User: Here is the target, an SCP2 domain-containing protein from Wenzhouxiangella marina: MPSHFHPDKIRDINATVRYVITGQGVWNITVSGGRVIVDQSDRPADATITMSAEDFMGLQSGTLNPMTAFMAGRVAIQGDLDTVLRFQSVFGQ

And here is the starting nanobody: QVQLVESGGGLVQAGGSLRLSCAVSGRTFRSSLMGWFRQAPGKEREFVAGIFLRDDSTYVADSAKGRFTISRDNAKNSVYLQMDSLKPEDTALYYCAAPNSRGYYSTNPQSGFDYWGQGTQVTVSS

Modelled complex:
């Protein structure tokens, strides 16, 4: 997970997104001040996205666009949709 | 309260074009996303295209990719669906829709949309 982040693209992001990866687990990714923190603690998030492990690998690698995934019904999102989209600039690019 | 009004539907020959419009009114419309759905007789309503209002990024369903384009005019508070190379299977009632700015969005995109227009009919003759 951390190896796919692009710090130059995340300077203006200040948020936490929870990734619920079916059959794998739950991760929080917090971006603040151009820094990325990953943890599995039970804490508040600005948005939660639920997806398969395969789709998460696609988002990380840039082969699956988060807007496309949401519109195609491949992922479930709760909370701030803008934040989920902005987090893609952290991945895959 | 938010009100969505579609227009621009009609009868068109196969291979032709139509442009649908969705006018948005409401005191505090703050949705981050607008979408077009369609429902043909005897079929389930399906997602056609969407636009993310922060950056104008778009998605078009595979059945319409390359033929339909979604866009918006922020000054007129309107969203458009340009439909080119129309086919008889595009015949349907077309709805524009919007979610709340926050909420639950399931893997069925329709279930996450709270505001709907009344629809505009598109009929494509062979």
């Amino acid at each position: 997970m951390p190896s796919h982040f692009h710090p130059d693209k995340i300077r203006d992001i200040n948020a936490t997104v929870r990734y619920v990866i079916t059959g794998q687990g739950v991760w929080n990714i917090t971006v603040s001040g151009g820094r990325v923190i990953v943890d599995q603690s039970d804490r508040p998030a600005d948005a939660t996205i639920t997806m398969s492990a395969e789709d998460f690998m696609g988002l990380q690698s840039g082969t699956l666009n988060p807007m496309t995934a949401f519109m195609a019904g491949r992922v479930a999102i709760q909370g701030d949709l803008d934040t989920v989209l902005r987090f893609q600039s952290v991945f895959g690019q | 309260q938010v009100q969505l009004v579609e227009s621009g539907g009609g009868l068109v020959q196969a291979g032709g074009s139509l442009r649908l419009s969705c006018a948005v009114s409401g005191r505090t419309f703050r949705s981050s996303l607008m979408g077009w759905f369609r429902q043909a007789p005897g079929k389930e309503r399906e997602f056609v295209a969407g636009i993310f209002l922060r950056d104008d990024s778009t998605y078009v369903a595979d059945s319409a990719k390359g033929r339909f384009t979604i866009s918006r005019d922020n000054a007129k508070n309107s969203v458009y669906l340009q439909m080119d190379s129309l086919k008889p299977e595009d015949t349907a009632l077309y709805y524009c829709a919007a979610p709340n700015s926050r909420g639950y969005y399931s893997t069925n995109p329709q279930s996450g949309f709270d505001y709907w227009g009344q629809g505009t009919q598109v009929t494509v003759s062979s």

How does it sit?

Model: Its CDR3 runs along a target strand, with backbone hydrogen bonds from G103 to target G79 and from Y105 to target I77. Binder L33, F47, F52 and Y59 cover a hydrophobic patch that includes target M67, F70 and M71, while R54 and R102 form salt bridges with target D82 and D80, respectively.

Numbering is sequential along each chain, with no antibody scheme. All structures and binding effects here are computed, so they are plausible estimates rather than measurements.

User: What do the binder mutations F52Y, G103L and Y105L do?

Model: Predicted affinity is about unchanged, so the starting design remains the parent sequence. The original residues contact the target's helices and strand, but the mutant has no reliable pose, leaving the tie unexplained.

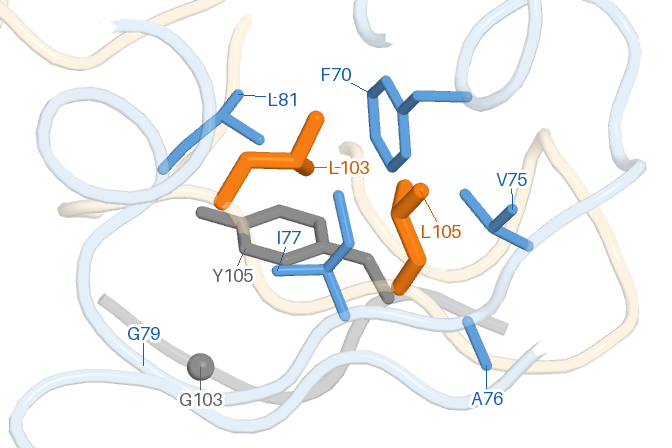
Y105L and G103L on the parent's pose near target F70, I77 and G79, with old side chains gray, new ones orange and target residues blue. In every panel, a dashed line is a polar contact in that particular model; the description keeps to bonds found in a majority of the models.

User: And S32A, L33F and R102L?

Model: This mutant is a poorer predicted binder. Its pose is uncertain, but leucine cannot keep R102's salt bridge to target D80, and phenylalanine may crowd the patch that L33 covers.

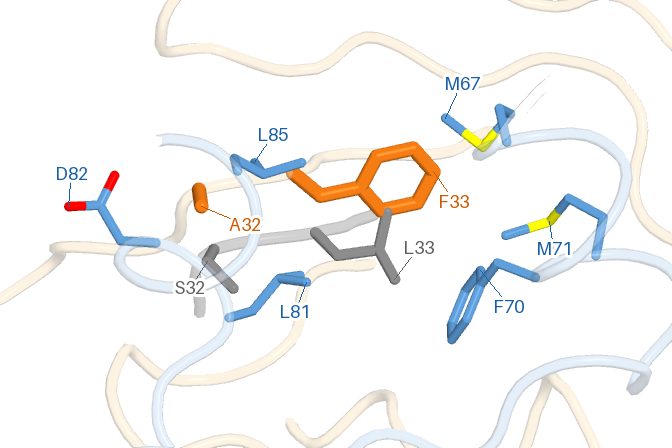
L33F and S32A near target M67, F70, M71 and D82.

User: What about R54I, D55N and Q110E?

Model: Affinity is expected to stay similar. I54 trades the salt bridge with target D82 for packing against target R86, N55 grazes target S89, and E110 makes no lasting contact. R102's salt bridge also goes, so these charge pairs seem dispensable.

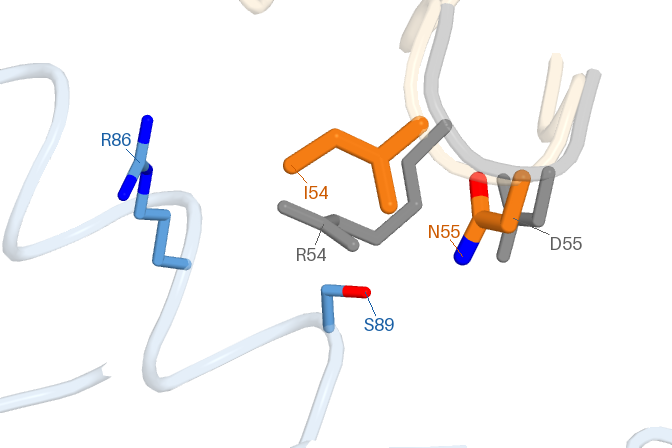
R54I and D55N near target R86 and S89.

User: How do G50D, G103T and Y105R fare?

Model: They are expected to reduce affinity. No dependable pose emerges, though charges at binder positions 50 and 105 may sit badly beside target M71 and F70.

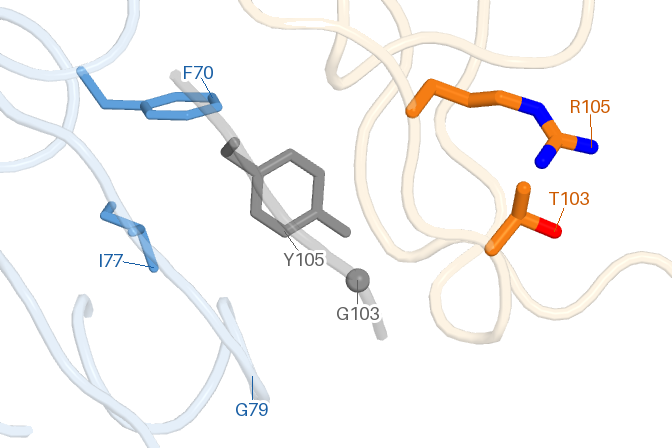
Y105R and G103T on the parent's pose near target F70, I77 and G79.

User: And D55N, T107R and S111K?

Model: Predicted binding hardly moves. R107 rests against target G73 as threonine does, and binder positions 55 and 111 stay clear of the target.

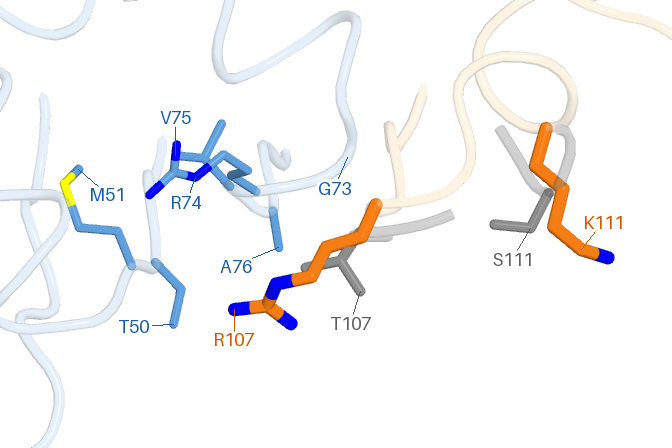
T107R and S111K near target G73, R74 and V75.

User: What happens with P99M, S101N and P109F?

Model: The mutant is a far better predicted binder and becomes the parent sequence. M99 reaches target F70, which P99 does not. F109 covers target F70 and M71, where proline meets M71 and G73, and N101 lies lightly against target D80 to D82. The pose shifts, and R102 loses its salt bridge. Fuller burial of target F70 plausibly helps, though the mutations are not separated.

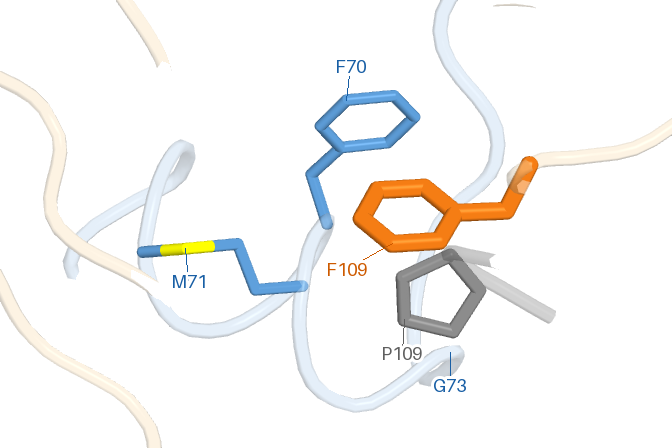
P109F near target F70, M71 and G73.

User: What about S32R, F52W and S106F?

Model: A large reduction in affinity is expected. There is no trustworthy pose to explain it, but all three add bulk, including where F52 already fits against target M67, L81 and L85.

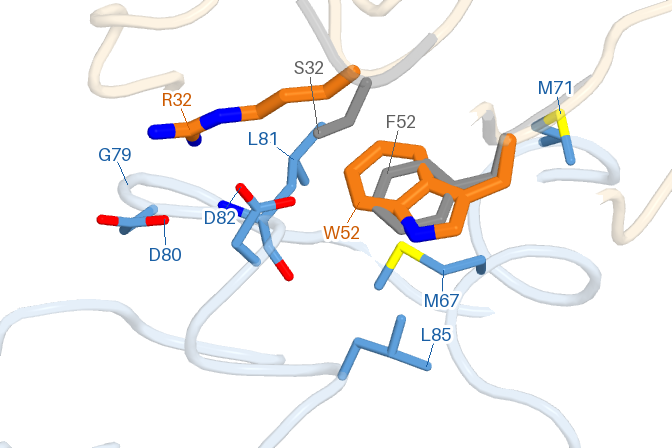
F52W and S32R on the parent's pose near target M67, D82 and L85.

User: And S31I, R54L and D55N?

Model: These are expected to enhance affinity greatly, and all carry forward into the parent sequence. The pose shifts as L54 gives up the salt bridge to target D82 and nestles against target M67, L85 and R86. N55 moves from target L85 to M67, while I31 makes no stable contact. Leucine probably suits this largely nonpolar surface, although the earlier mutant with R54I and D55N shows no gain, so context may matter.

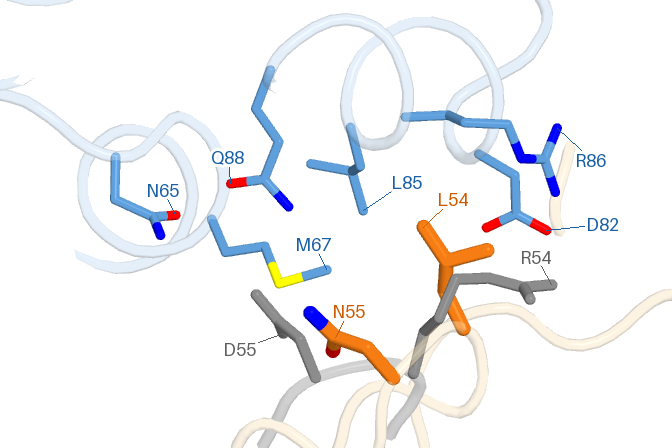
R54L and D55N near target M67, D82, L85 and R86.

User: How about L33M, Y105E and S106W?

Model: This is a much poorer predicted binder. Y105 lies against target F70, I77 and L81 and hydrogen-bonds to the I77 backbone, whereas E105 only skims the strand. M33 meets target M71, and W106 adds little. Swapping a ring for a charge in hydrophobic surroundings is the likeliest cost.

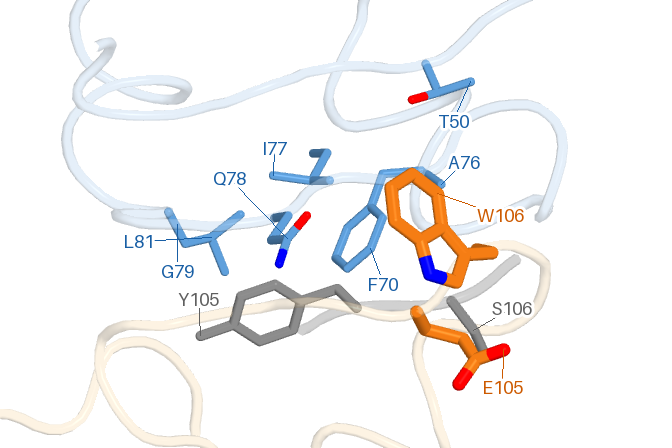
Y105E and S106W near target F70, A76, I77 and L81.

User: What do G103S, Y104S and F109P do?

Model: Predicted affinity falls sharply. S103 loses glycine's backbone bonds to target Q78 and G79, S104 lacks tyrosine's packing on Q78, and P109 no longer covers target F70. Both strand pairing and hydrophobic cover suffer.

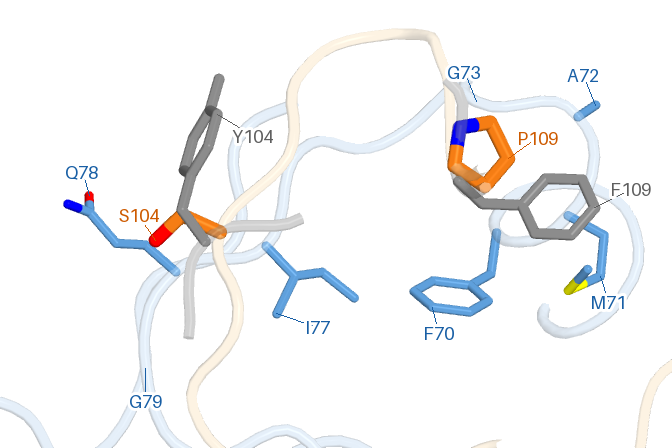
F109P and Y104S near target F70, M71 and Q78.

User: And S32T, T107G and G112M?

Model: The mutant is a better predicted binder and takes over as the parent sequence. M112 adds packing on target F70, T32 keeps serine's hydrogen bond to target D82, and N101 gains one to D82 as well. G107 only brushes target G73, and F52 loses touch with target F70 and M71. The new contacts presumably outweigh those losses.

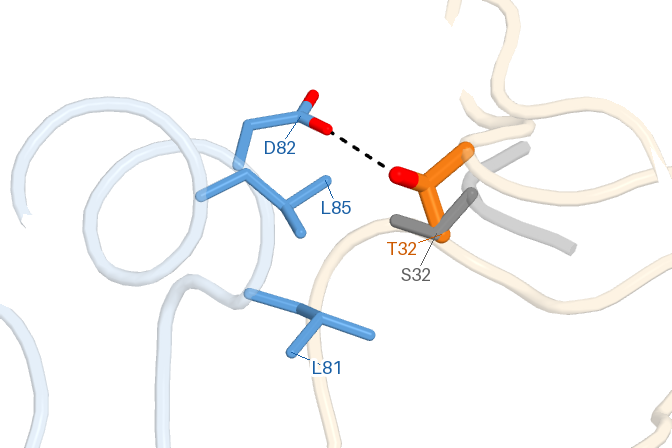
S32T near target L81, D82 and L85.

User: What about F52E, L54A and F109I?

Model: They are expected to reduce affinity severely. The pose is unresolved, but they charge or shrink the side chains covering target M67, L85, F70 and M71, which probably strips away hydrophobic contact.

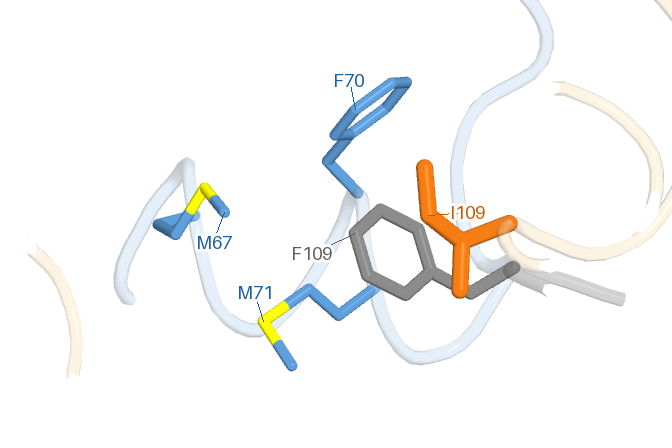
F109I on the parent's pose near target M67, F70 and M71.

User: And L54M, R102G and S106T?

Model: This is a comparable predicted binder, and the parent sequence stays. M54 meets target D82, L85 and R86 just as leucine does. G102 replaces packing on target G79 with a backbone bond, and T106 still grazes target A76. The arginine appears unnecessary here.

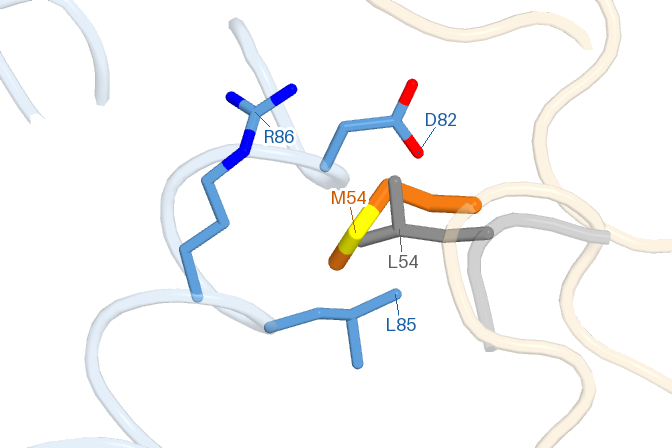
L54M near target D82, L85 and R86.

User: How do Y104G, S106R and G107L fare?

Model: Expected affinity drops steeply. G104 cannot cover target Q78 as tyrosine does, and L107 loses touch with target G73. R106 packs against target A76, but the pose shifts and N101's backbone bond to target L81 breaks, suggesting that CDR3 is unseated.

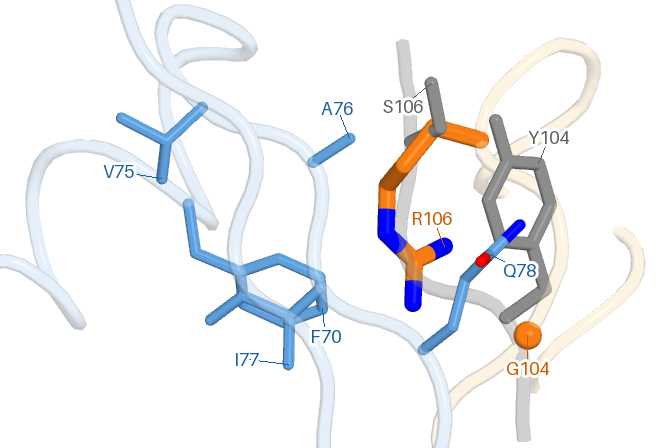
Y104G and S106R near target A76, I77 and Q78.

User: What about Y59F, N101G and G103D?

Model: The result is a far poorer predicted binder. F59 still covers target M67 and M71, and D103 keeps the backbone bonds. However, G101 loses asparagine's bonds to target L81 and D82, and T32 lets go of D82 too. That polar anchoring may be what is missed.

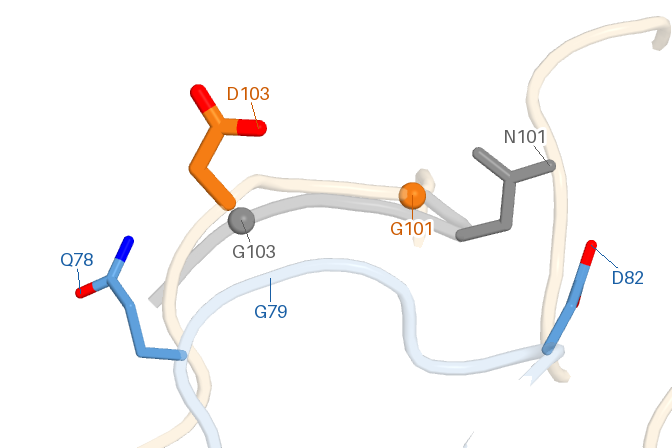
G103D and N101G near target Q78, G79 and D82.

User: And N101K, G103E and M112Y?

Model: Affinity is expected to fall greatly. K101 forms a salt bridge with target D82, but the hydrogen bonds of N101 and T32 disappear. E103 loses the bond to target Q78, while Y112 still covers target F70. A charge pair apparently cannot make up for these losses.

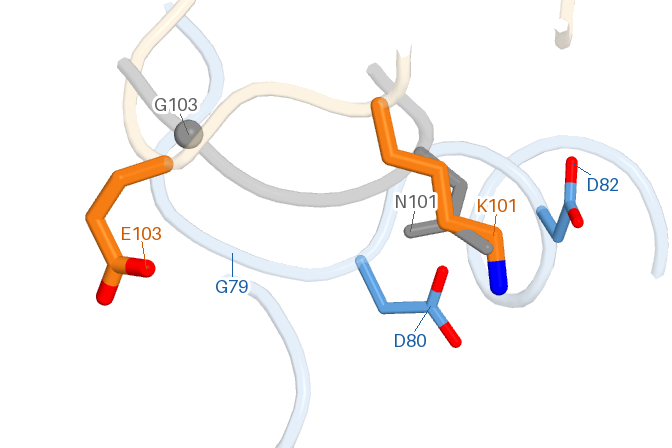
G103E and N101K near target G79, D80 and D82.

User: What do N101S, S106G and F109P do?

Model: They give a poorer predicted binder. S101 keeps the backbone bond to target L81 but loses the bond to D82. P109 retains target M71 without F70, and G106 leaves target A76. Either of the first two losses could explain it.

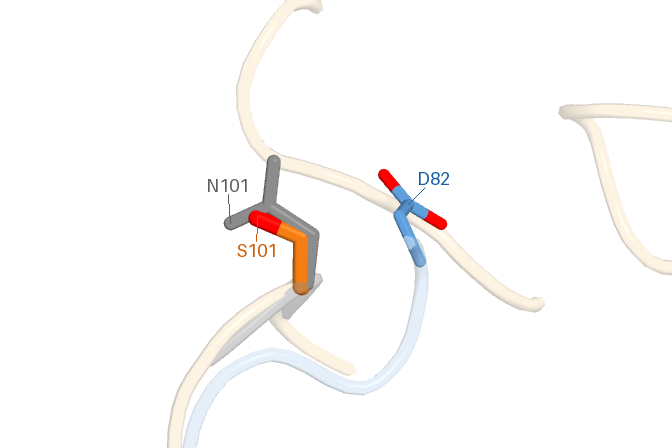
N101S near target D82.

User: How about T32Y, L54M and G103H?

Model: This mutant is expected to reduce affinity substantially. Y32 keeps the bond to target D82 and reaches L85, but the pose shifts, leaving M54 just brushing target F5. H103 and N101 lose their hydrogen bonds to the target. Since M54 is tolerated in an earlier mutant, bulk at binder position 32 or 103 is more suspect.

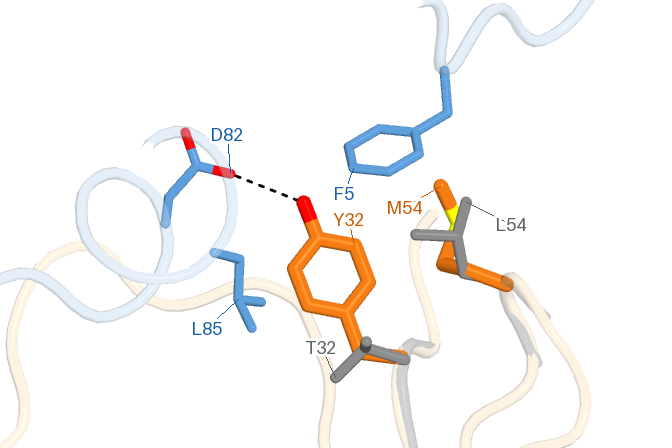
T32Y and L54M near target F5, D82 and L85.

User: And F52W, G103Y and G107N?

Model: Again, the mutant is a much poorer predicted binder. W52 adds target F70 and L81 to phenylalanine's contacts, and N107 grazes target M71 and G73. Y103 keeps the backbone bond to target G79 but loses the one to Q78, and N101's bonds rearrange. The contacts do not clearly explain so large a drop.

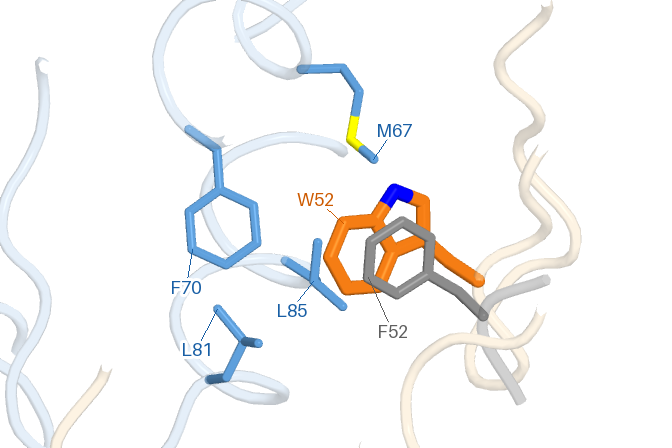
F52W near target M67, F70, L81 and L85.

User: Which design is best overall?

Model: It is the parent sequence carrying S31I, S32T, R54L, D55N, P99M, S101N, T107G, P109F and G112M, a far better predicted binder than the start, with a confidently modelled interface: QVQLVESGGGLVQAGGSLRLSCAVSGRTFRITLMGWFRQAPGKEREFVAGIFLLNDSTYVADSAKGRFTISRDNAKNSVYLQMDSLKPEDTALYYCAAMNNRGYYSGNFQSMFDYWGQGTQVTVSS

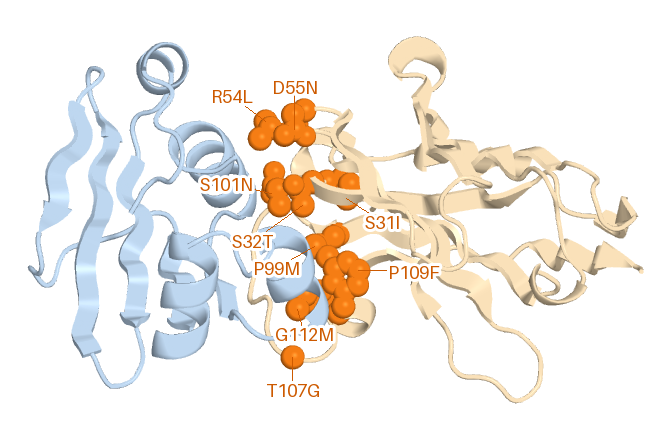
The final complex, with the target pale blue, the binder pale orange and changed side chains as orange spheres.

User: What does this target want from a binder?

Model: The predictions favor hydrophobic cover beside backbone pairing. Binder M99, Y105, F109 and M112 surround target F70, while F47, F52 and Y59 cover the area around target M67 and M71. Leucine or methionine at binder position 54 suits target L85 and R86.

Along the target's I77 to G79 edge, they favor glycine at binder position 103 and tyrosines at 104 and 105. Target D82 is best met by neutral hydrogen-bond donors, binder T32 and N101, and the starting salt bridges look expendable.

They disfavor charge at binder positions 52 and 105, large side chains at 32 and 103, tryptophan at 52, and shrinking 101, 104 or 109. Because the mutations come in groups, each single-position preference remains an inference.